Side-chain swaps in a minibinder against a Suillineae protein

The target was a reverse transcriptase zinc-binding domain-containing protein from Suillineae, possibly just one domain of it.

Target sequence: MALRTRHAPLHHHLHRIGKVPSPHCPHCPDTNETVPHLLLDCPSYRRDRHALTAALGRKASSLPFLLSDPLATQPLVRFLNATGRFRKTFGEIPIPRPLPDQRR

Starting binder: QVITEEEVEEMLEVASRIVEKAMEKVEKVERRERRGRSRRRDEEEYEELLILLAIARNMRRQVRYLLRRAAAASRSRKKKKQQQQ

Predicted complex (target, then binder):
């Protein structure tokens, strides 16, 4: 049997879901609830996003930076905990130690 | 200056907990989809899982980065001693 083993089950499913519009954001009735919306745009998290921007500056508006750079991890976790968005799914996300080269 | 063994273990444990819980959720979502019982919330959960997995990956990368820097600093000190000959 020649099954496609290059697919990790997670990656395959995420691609299929990513092609279907997410449900509308409960705070933004005309907007889908997406990762870019949660992290960058939703007005319900405006104050939490200001804290993220204070920590990371201009890079807080870069989705690749937020999701790929270890320097963003602590501020991102603080943001997610403050929004409460992950409390039902995960509870409080542990806050990692700051990077040694990242100080104010 | 140098991370401790305790700090490394703590960061890796947190990352492992995040991955473990996120993968449990993925398995449930995939099972529901395979059986034709997908929920509307399943898309929202996948977006949350992507963020959690990114956090865990970044934590592991931080550990590797710090360990590589510590190794490079040790090699640099060794070269300085050899130059004094």
């Amino acid at each position: 049997m020649a099954l496609r083993t290059r697919h990790a089950p997670l990656h395959h499913h995420l691609h299929r879901i990513g092609k279907v519009p997410s449900p509308h954001c409960p705070h933004c009735p005309d907007t889908n609830e997406t990762v870019p919306h949660l992290l960058l745009d939703c007005p319900s998290y405006r104050r939490d996003r200001h804290a993220l921007t204070a920590a990371l500056g201009r890079k807080a508006s870069s989705l690749p930076f937020l999701l790929s750079d270890p320097l963003a991890t602590q501020p991102l976790v603080r943001f997610l905990n403050a929004t409460g968005r992950f409390r039902k799914t995960f509870g409080e996300i542990p806050i990692p130690r700051p990077l040694p080269d990242q100080r104010r | 200056q140098v991370i401790t063994e305790e700090e490394v273990e703590e960061m890796l444990e947190v990352a492992s907990r995040i991955v473990e819980k996120a993968m449990e959720k993925v398995e449930k979502v995939e099972r529901r989809e395979r059986r034709g019982r997908s929920r509307r919330r399943d898309e929202e959960e996948y977006e949350e899982l992507l963020i959690l997995l990114a956090i865990a990956r970044n934590m592991r990368r931080q550990v590797r980065y710090l360990l590589r820097r510590a190794a490079a600093a040790s090699r640099s000190r060794k070269k300085k001693k050899q130059q004094q000959q």

All structures and binding outcomes here are computational predictions, and none came from an assay.

The first variant made M11N and V14A in the binder's first helix. M11 had no consistent target contact, while V14 lay against target P94. The pair was predicted to bind more avidly than the starting binder and became the working design. The binder repositioned, with A14 still on P94 and N11 touching target P96 and hydrogen-bonding to the R97 backbone. Small or polar side chains may suit this proline-rich loop, though neither swap was tested alone.

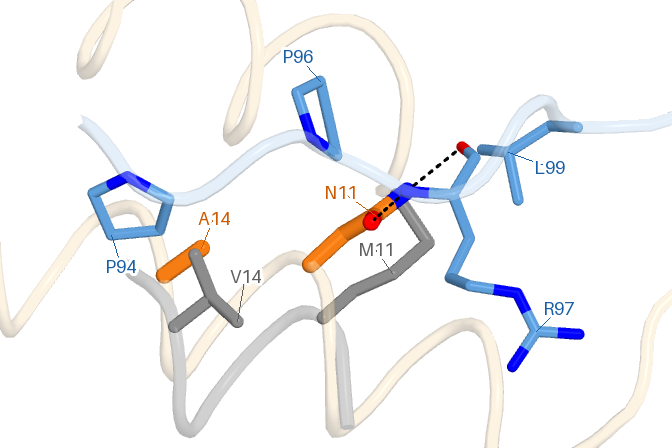
M11N and V14A near target P94, P96, R97 and L99, with old side chains gray, new ones orange and target residues blue. In every panel, a dashed line is a polar contact in that particular model; the description keeps to bonds found in a majority of the models.

Next came M23E in the first helix and E47H in the second. M23 had touched target L10, and E47 had hydrogen-bonded to target S22 and touched T34 and V35. The swaps were expected to strengthen the complex, and both were kept. E23 made no regular contact, while H47 rested against target S22 and P23 and hydrogen-bonded to the E33 backbone. Removing a negative charge near that glutamate plausibly helped, but the whole binder also moved.

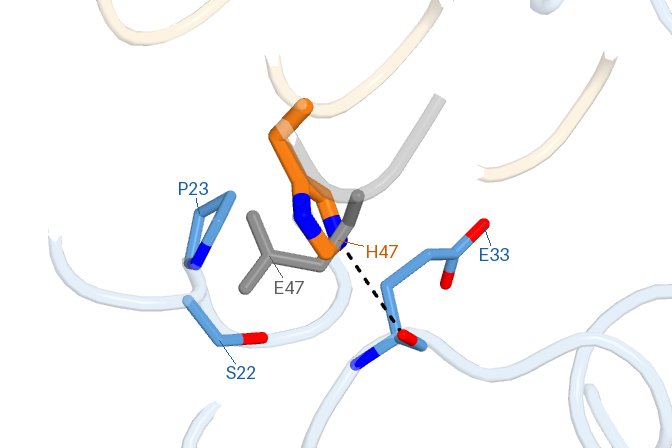
E47H with target S22, P23 and E33, the old binder overlaid on the new pose.

Y46V and E48N both changed the second helix. Y46 had no regular partner, whereas E48 formed a salt bridge with target R85, touched F86 and hydrogen-bonded to T89. Predicted binding was indistinguishable from that of the working design, which stayed unchanged. V46 reached target H13, and N48 hydrogen-bonded to the R85 backbone while still touching F86 and T89. The salt bridge therefore seemed replaceable, at least alongside these new contacts.

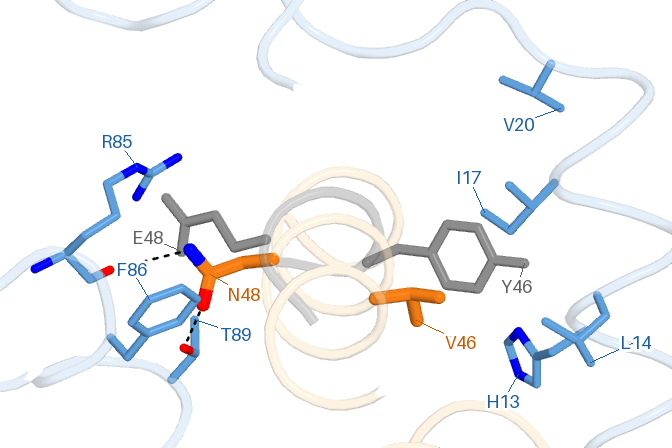
E48N and Y46V with target H13, L14, I17, V20, R85, F86 and T89.

K25Q and M59Y changed one residue in each helix. K25 had lain against target T89 and F90, and M59 against target T73. In the model, the pair appeared to compromise binding and was dropped. Q25 only grazed T89, while Y59 touched T73 and P96 in a shifted pose. Either the shorter reach of glutamine or the bulk of tyrosine could have been responsible.

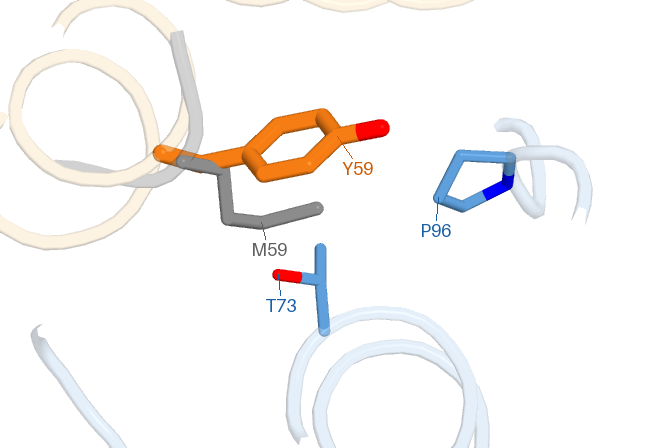
M59Y with target T73 and P96, the old binder overlaid on the new pose.

E45K and H47I followed in the second helix. E45 had touched target T89, and H47 had its contacts with target S22, P23 and E33. This variant was predicted to leave the binder less able to bind, so it was set aside. K45 still touched T89, but I47 retained only P23. An isoleucine side chain cannot hydrogen-bond, which may explain the loss, although the charge reversal at 45 could also have contributed.

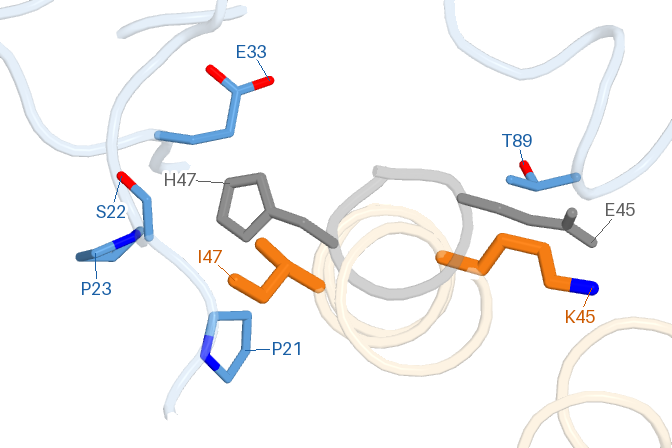
H47I and E45K with target P21, S22, P23, E33 and T89.

The next variant carried E33D and E48R. Binder E33 had no regular target contact, while E48 was paired with target R85 beside F86 and T89. The modelled complex appeared less stable than with the working design, and neither swap was kept. D33 stayed uninvolved. R48 formed a salt bridge with the target's E33, but brought its positive charge close to R85 and lost the hydrogen bond to T89, probably a poor trade.

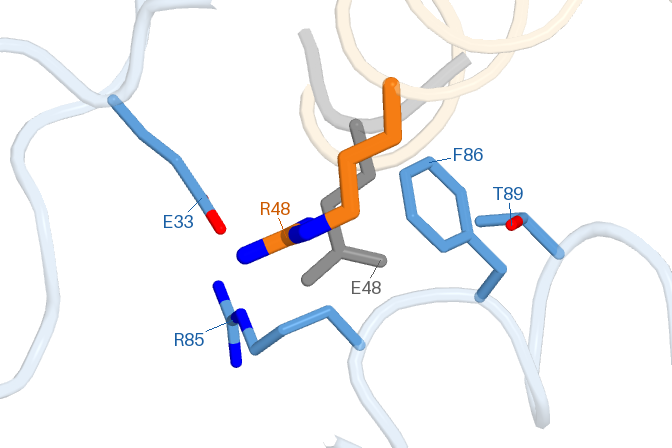
E48R with target E33, R85, F86 and T89.

K21M and E33I made the first helix more hydrophobic. K21 had touched target F90 and hydrogen-bonded to its backbone, while binder E33 had no partner. The variant was judged likely to bind about as well as the working design and was not adopted. M21 kept the F90 contact without the hydrogen bond, and I33 found no partner either. New contacts near the binder's N-terminus may have offset the loss.

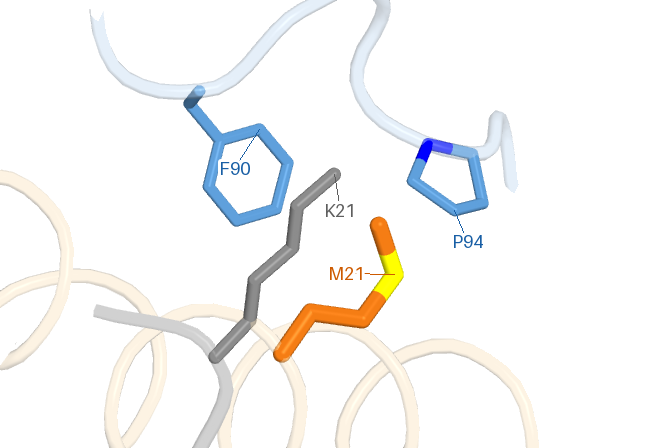
K21M with target F90 and P94.

L52W, in the second helix, replaced a leucine nestled against target F86 and F90. It was expected to weaken the complex severely and was discarded. The model could not place this binder reliably, so no new contacts could be read. Most likely, tryptophan was too large for the space between the helix and those rings.

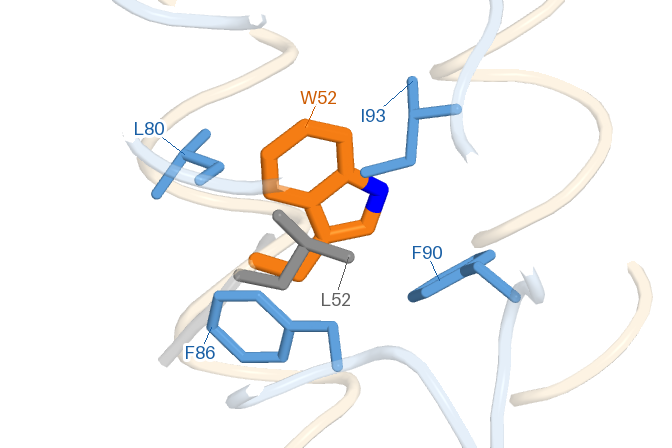
L52W with target L80, F86, F90 and I93.

M59F, also on its own, replaced the methionine touching target T73. Its predicted binding was inferior to that of the working design, so M59 stayed. F59 still touched T73, with the binder somewhat displaced. Together with the tyrosine variant, this suggested that a flexible chain fits here better than a rigid ring.

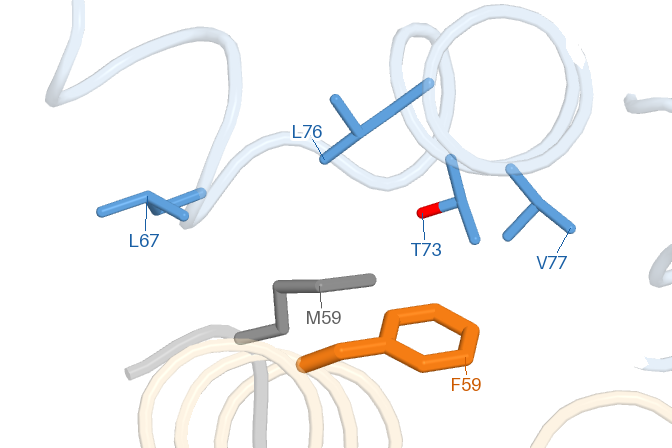
M59F with target L67, T73, L76 and V77.

N11Q lengthened one side chain and E48D shortened another. N11 had touched target P96, and E48 had engaged target R85, F86 and T89. The pair appeared to reduce predicted binding and was dropped. Q11 reached target T73 and the R97 backbone, while D48 kept the salt bridge but lost the T89 hydrogen bond. Since the N48 variant had tolerated losing that bond, it was hardly a full explanation, and Q11 may have shared the cost.

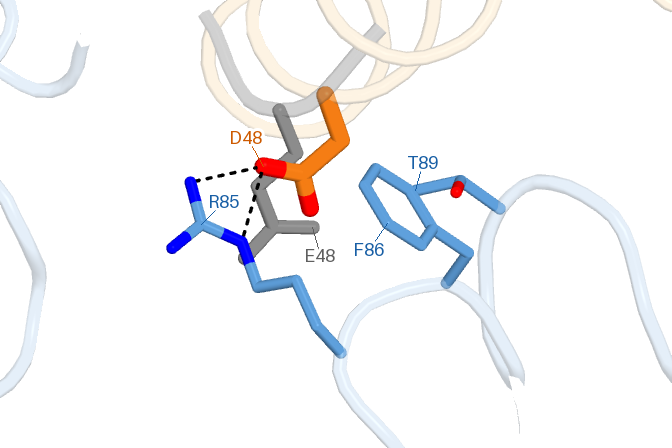
E48D with target R85, F86 and T89.

E10R reversed the charge of a first-helix residue that only brushed target R97. It was predicted to leave the binder far better able to bind, and it entered the working design. R10 sat near R97, a like-charge pairing that cannot explain the gain. However, the binder shifted, bringing V8 against target P70 and letting N11 touch T73 and hydrogen-bond to the P70 backbone. The benefit may have come from this reseating of the helix.

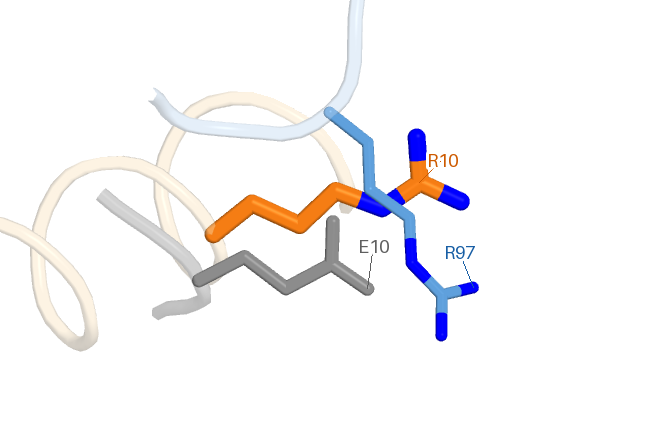
E10R with target R97.

Q62N shortened a second-helix residue lying against target S68. The modelled complex appeared as stable as before, and Q62 was retained. N62 kept the S68 contact and hydrogen-bonded to the target L67 backbone, while binder N58 lost its own bond to that backbone. One amide seemed simply to take over from another.

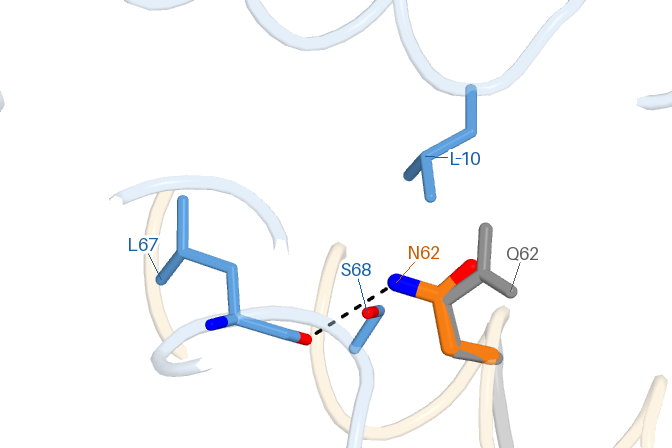
Q62N with target L10, L67 and S68, the old binder overlaid on the new pose.

E6A and E7F removed neighboring acids from the first helix. E6 had no regular contact, and E7 only skimmed target L99. Predicted binding was about as avid as that of the working design, so neither was kept. A6 grazed L99, and F7 settled against target P70 and L71. Binder I3 lost P70, however, so the ring may have displaced its neighbor for no net gain.

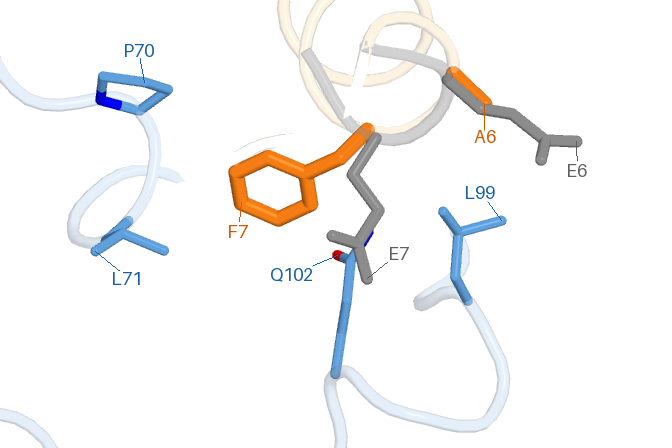
E7F and E6A with target P70, L71, L99 and Q102.

L50E and V63S made the second helix more polar. L50 had touched target L10, and V63 had no regular partner. The swaps were expected to strengthen the complex and were carried forward. Neither new residue made consistent target contact, so the interface did not explain the gain. Polar side chains may just have suited these positions if they faced solvent.

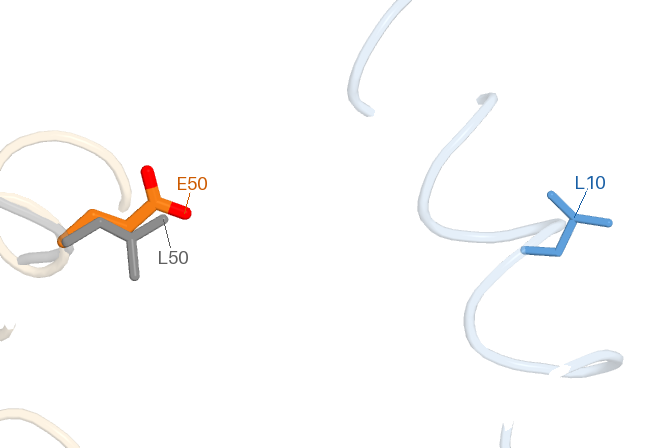
L50E with target L10.

V29Y and N58R put a larger residue in each helix. V29 had no target partner, while N58 hydrogen-bonded to target S68 and the L67 backbone. Computed binding was inferior, and the working design stood. Y29 made no regular contact, and R58 kept the S68 bond but lost the one to L67. Binder K25 and R41 also lost their hydrogen bonds to target T89. A short amide probably suited position 58 better, though that swap was not isolated.

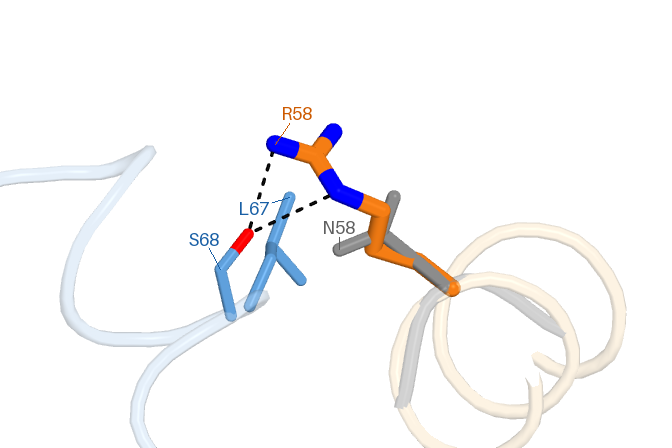
N58R with target L67 and S68.

E6N changed a first-helix glutamate that by now touched target L99. It appeared neutral for predicted binding and was not adopted. N6 made no regular contact, suggesting that the L99 contact from this position contributed little.

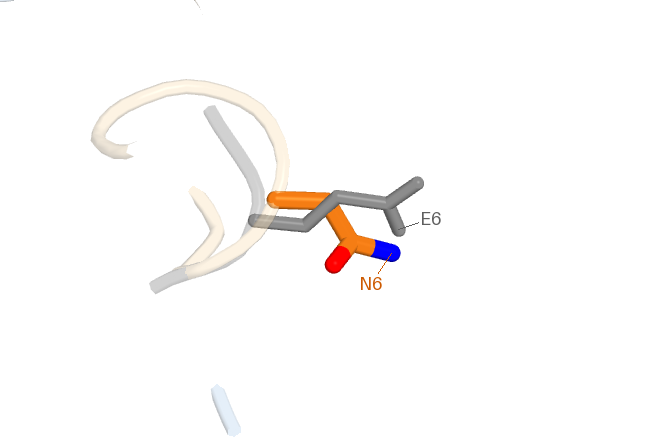
E6N, the old binder overlaid on the new pose, with no target residue close enough to draw.

I3V, in the N-terminal loop, came with E7F, A15L and A22S in the first helix. I3 had touched target P70 and A22 target F90, while E7 and A15 had no regular partners. The variant was predicted to be better able to bind, and all four swaps were kept. V3 and F7 both met target P70 and L71, F7 also reached L99, and L15 touched T73, while S22 only grazed F90. The smaller valine may have let the ring share that hydrophobic patch, which would fit the earlier neutral E7F variant, but no single swap could be credited.

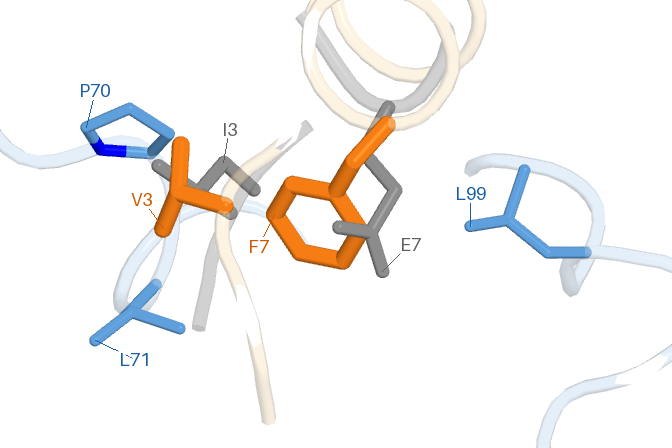
I3V and E7F with target P70, L71 and L99.

That variant was the best overall, with a confidently modelled interface and predicted binding far better than at the start. It carried I3V, E7F, E10R, M11N, V14A, A15L, A22S, M23E, E47H, L50E and V63S.

Final binder: QVVTEEFVERNLEALSRIVEKSEEKVEKVERRERRGRSRRRDEEEYHELEILLAIARNMRRQSRYLLRRAAAASRSRKKKKQQQQ

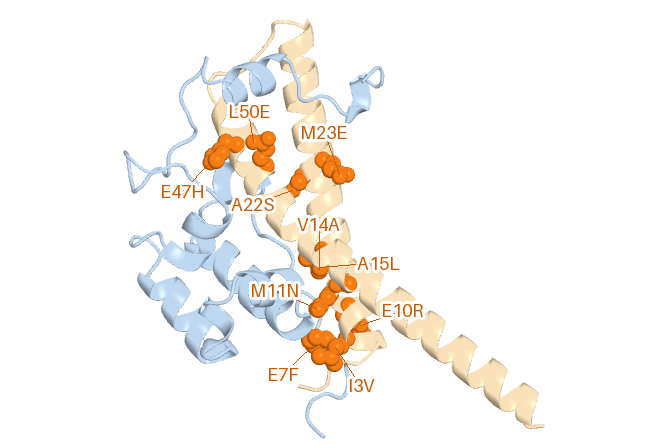
The final complex, with the target pale blue, the binder pale orange and side chains that differ from the start as orange spheres.

For this target, the predictions favor a hydrophobic core of modestly sized side chains. Binder I18, I51, L52 and I55 covered the surface around target V35, L80, F86 and F90, and flexible M59 met L67, T73 and L76. The favored design extended that coverage with V3, F7 and L15 on target P70, L71 and T73, and small A14 against P96.

Around that core, they favor polar residues with the right reach: N11 for target P70 and T73, H47 for E33, E48 for R85 and T89, and N58 for the L67 backbone. Arginine at binder position 10 gave the largest predicted gain, apparently indirectly, while positions 6 and 62 were tolerant of the swaps tried. The clearest things to avoid are tryptophan at 52 and aromatic rings at 59. Isoleucine at 47, arginine or aspartate at 48 and arginine at 58 also look unfavorable, though each was tried only alongside another swap.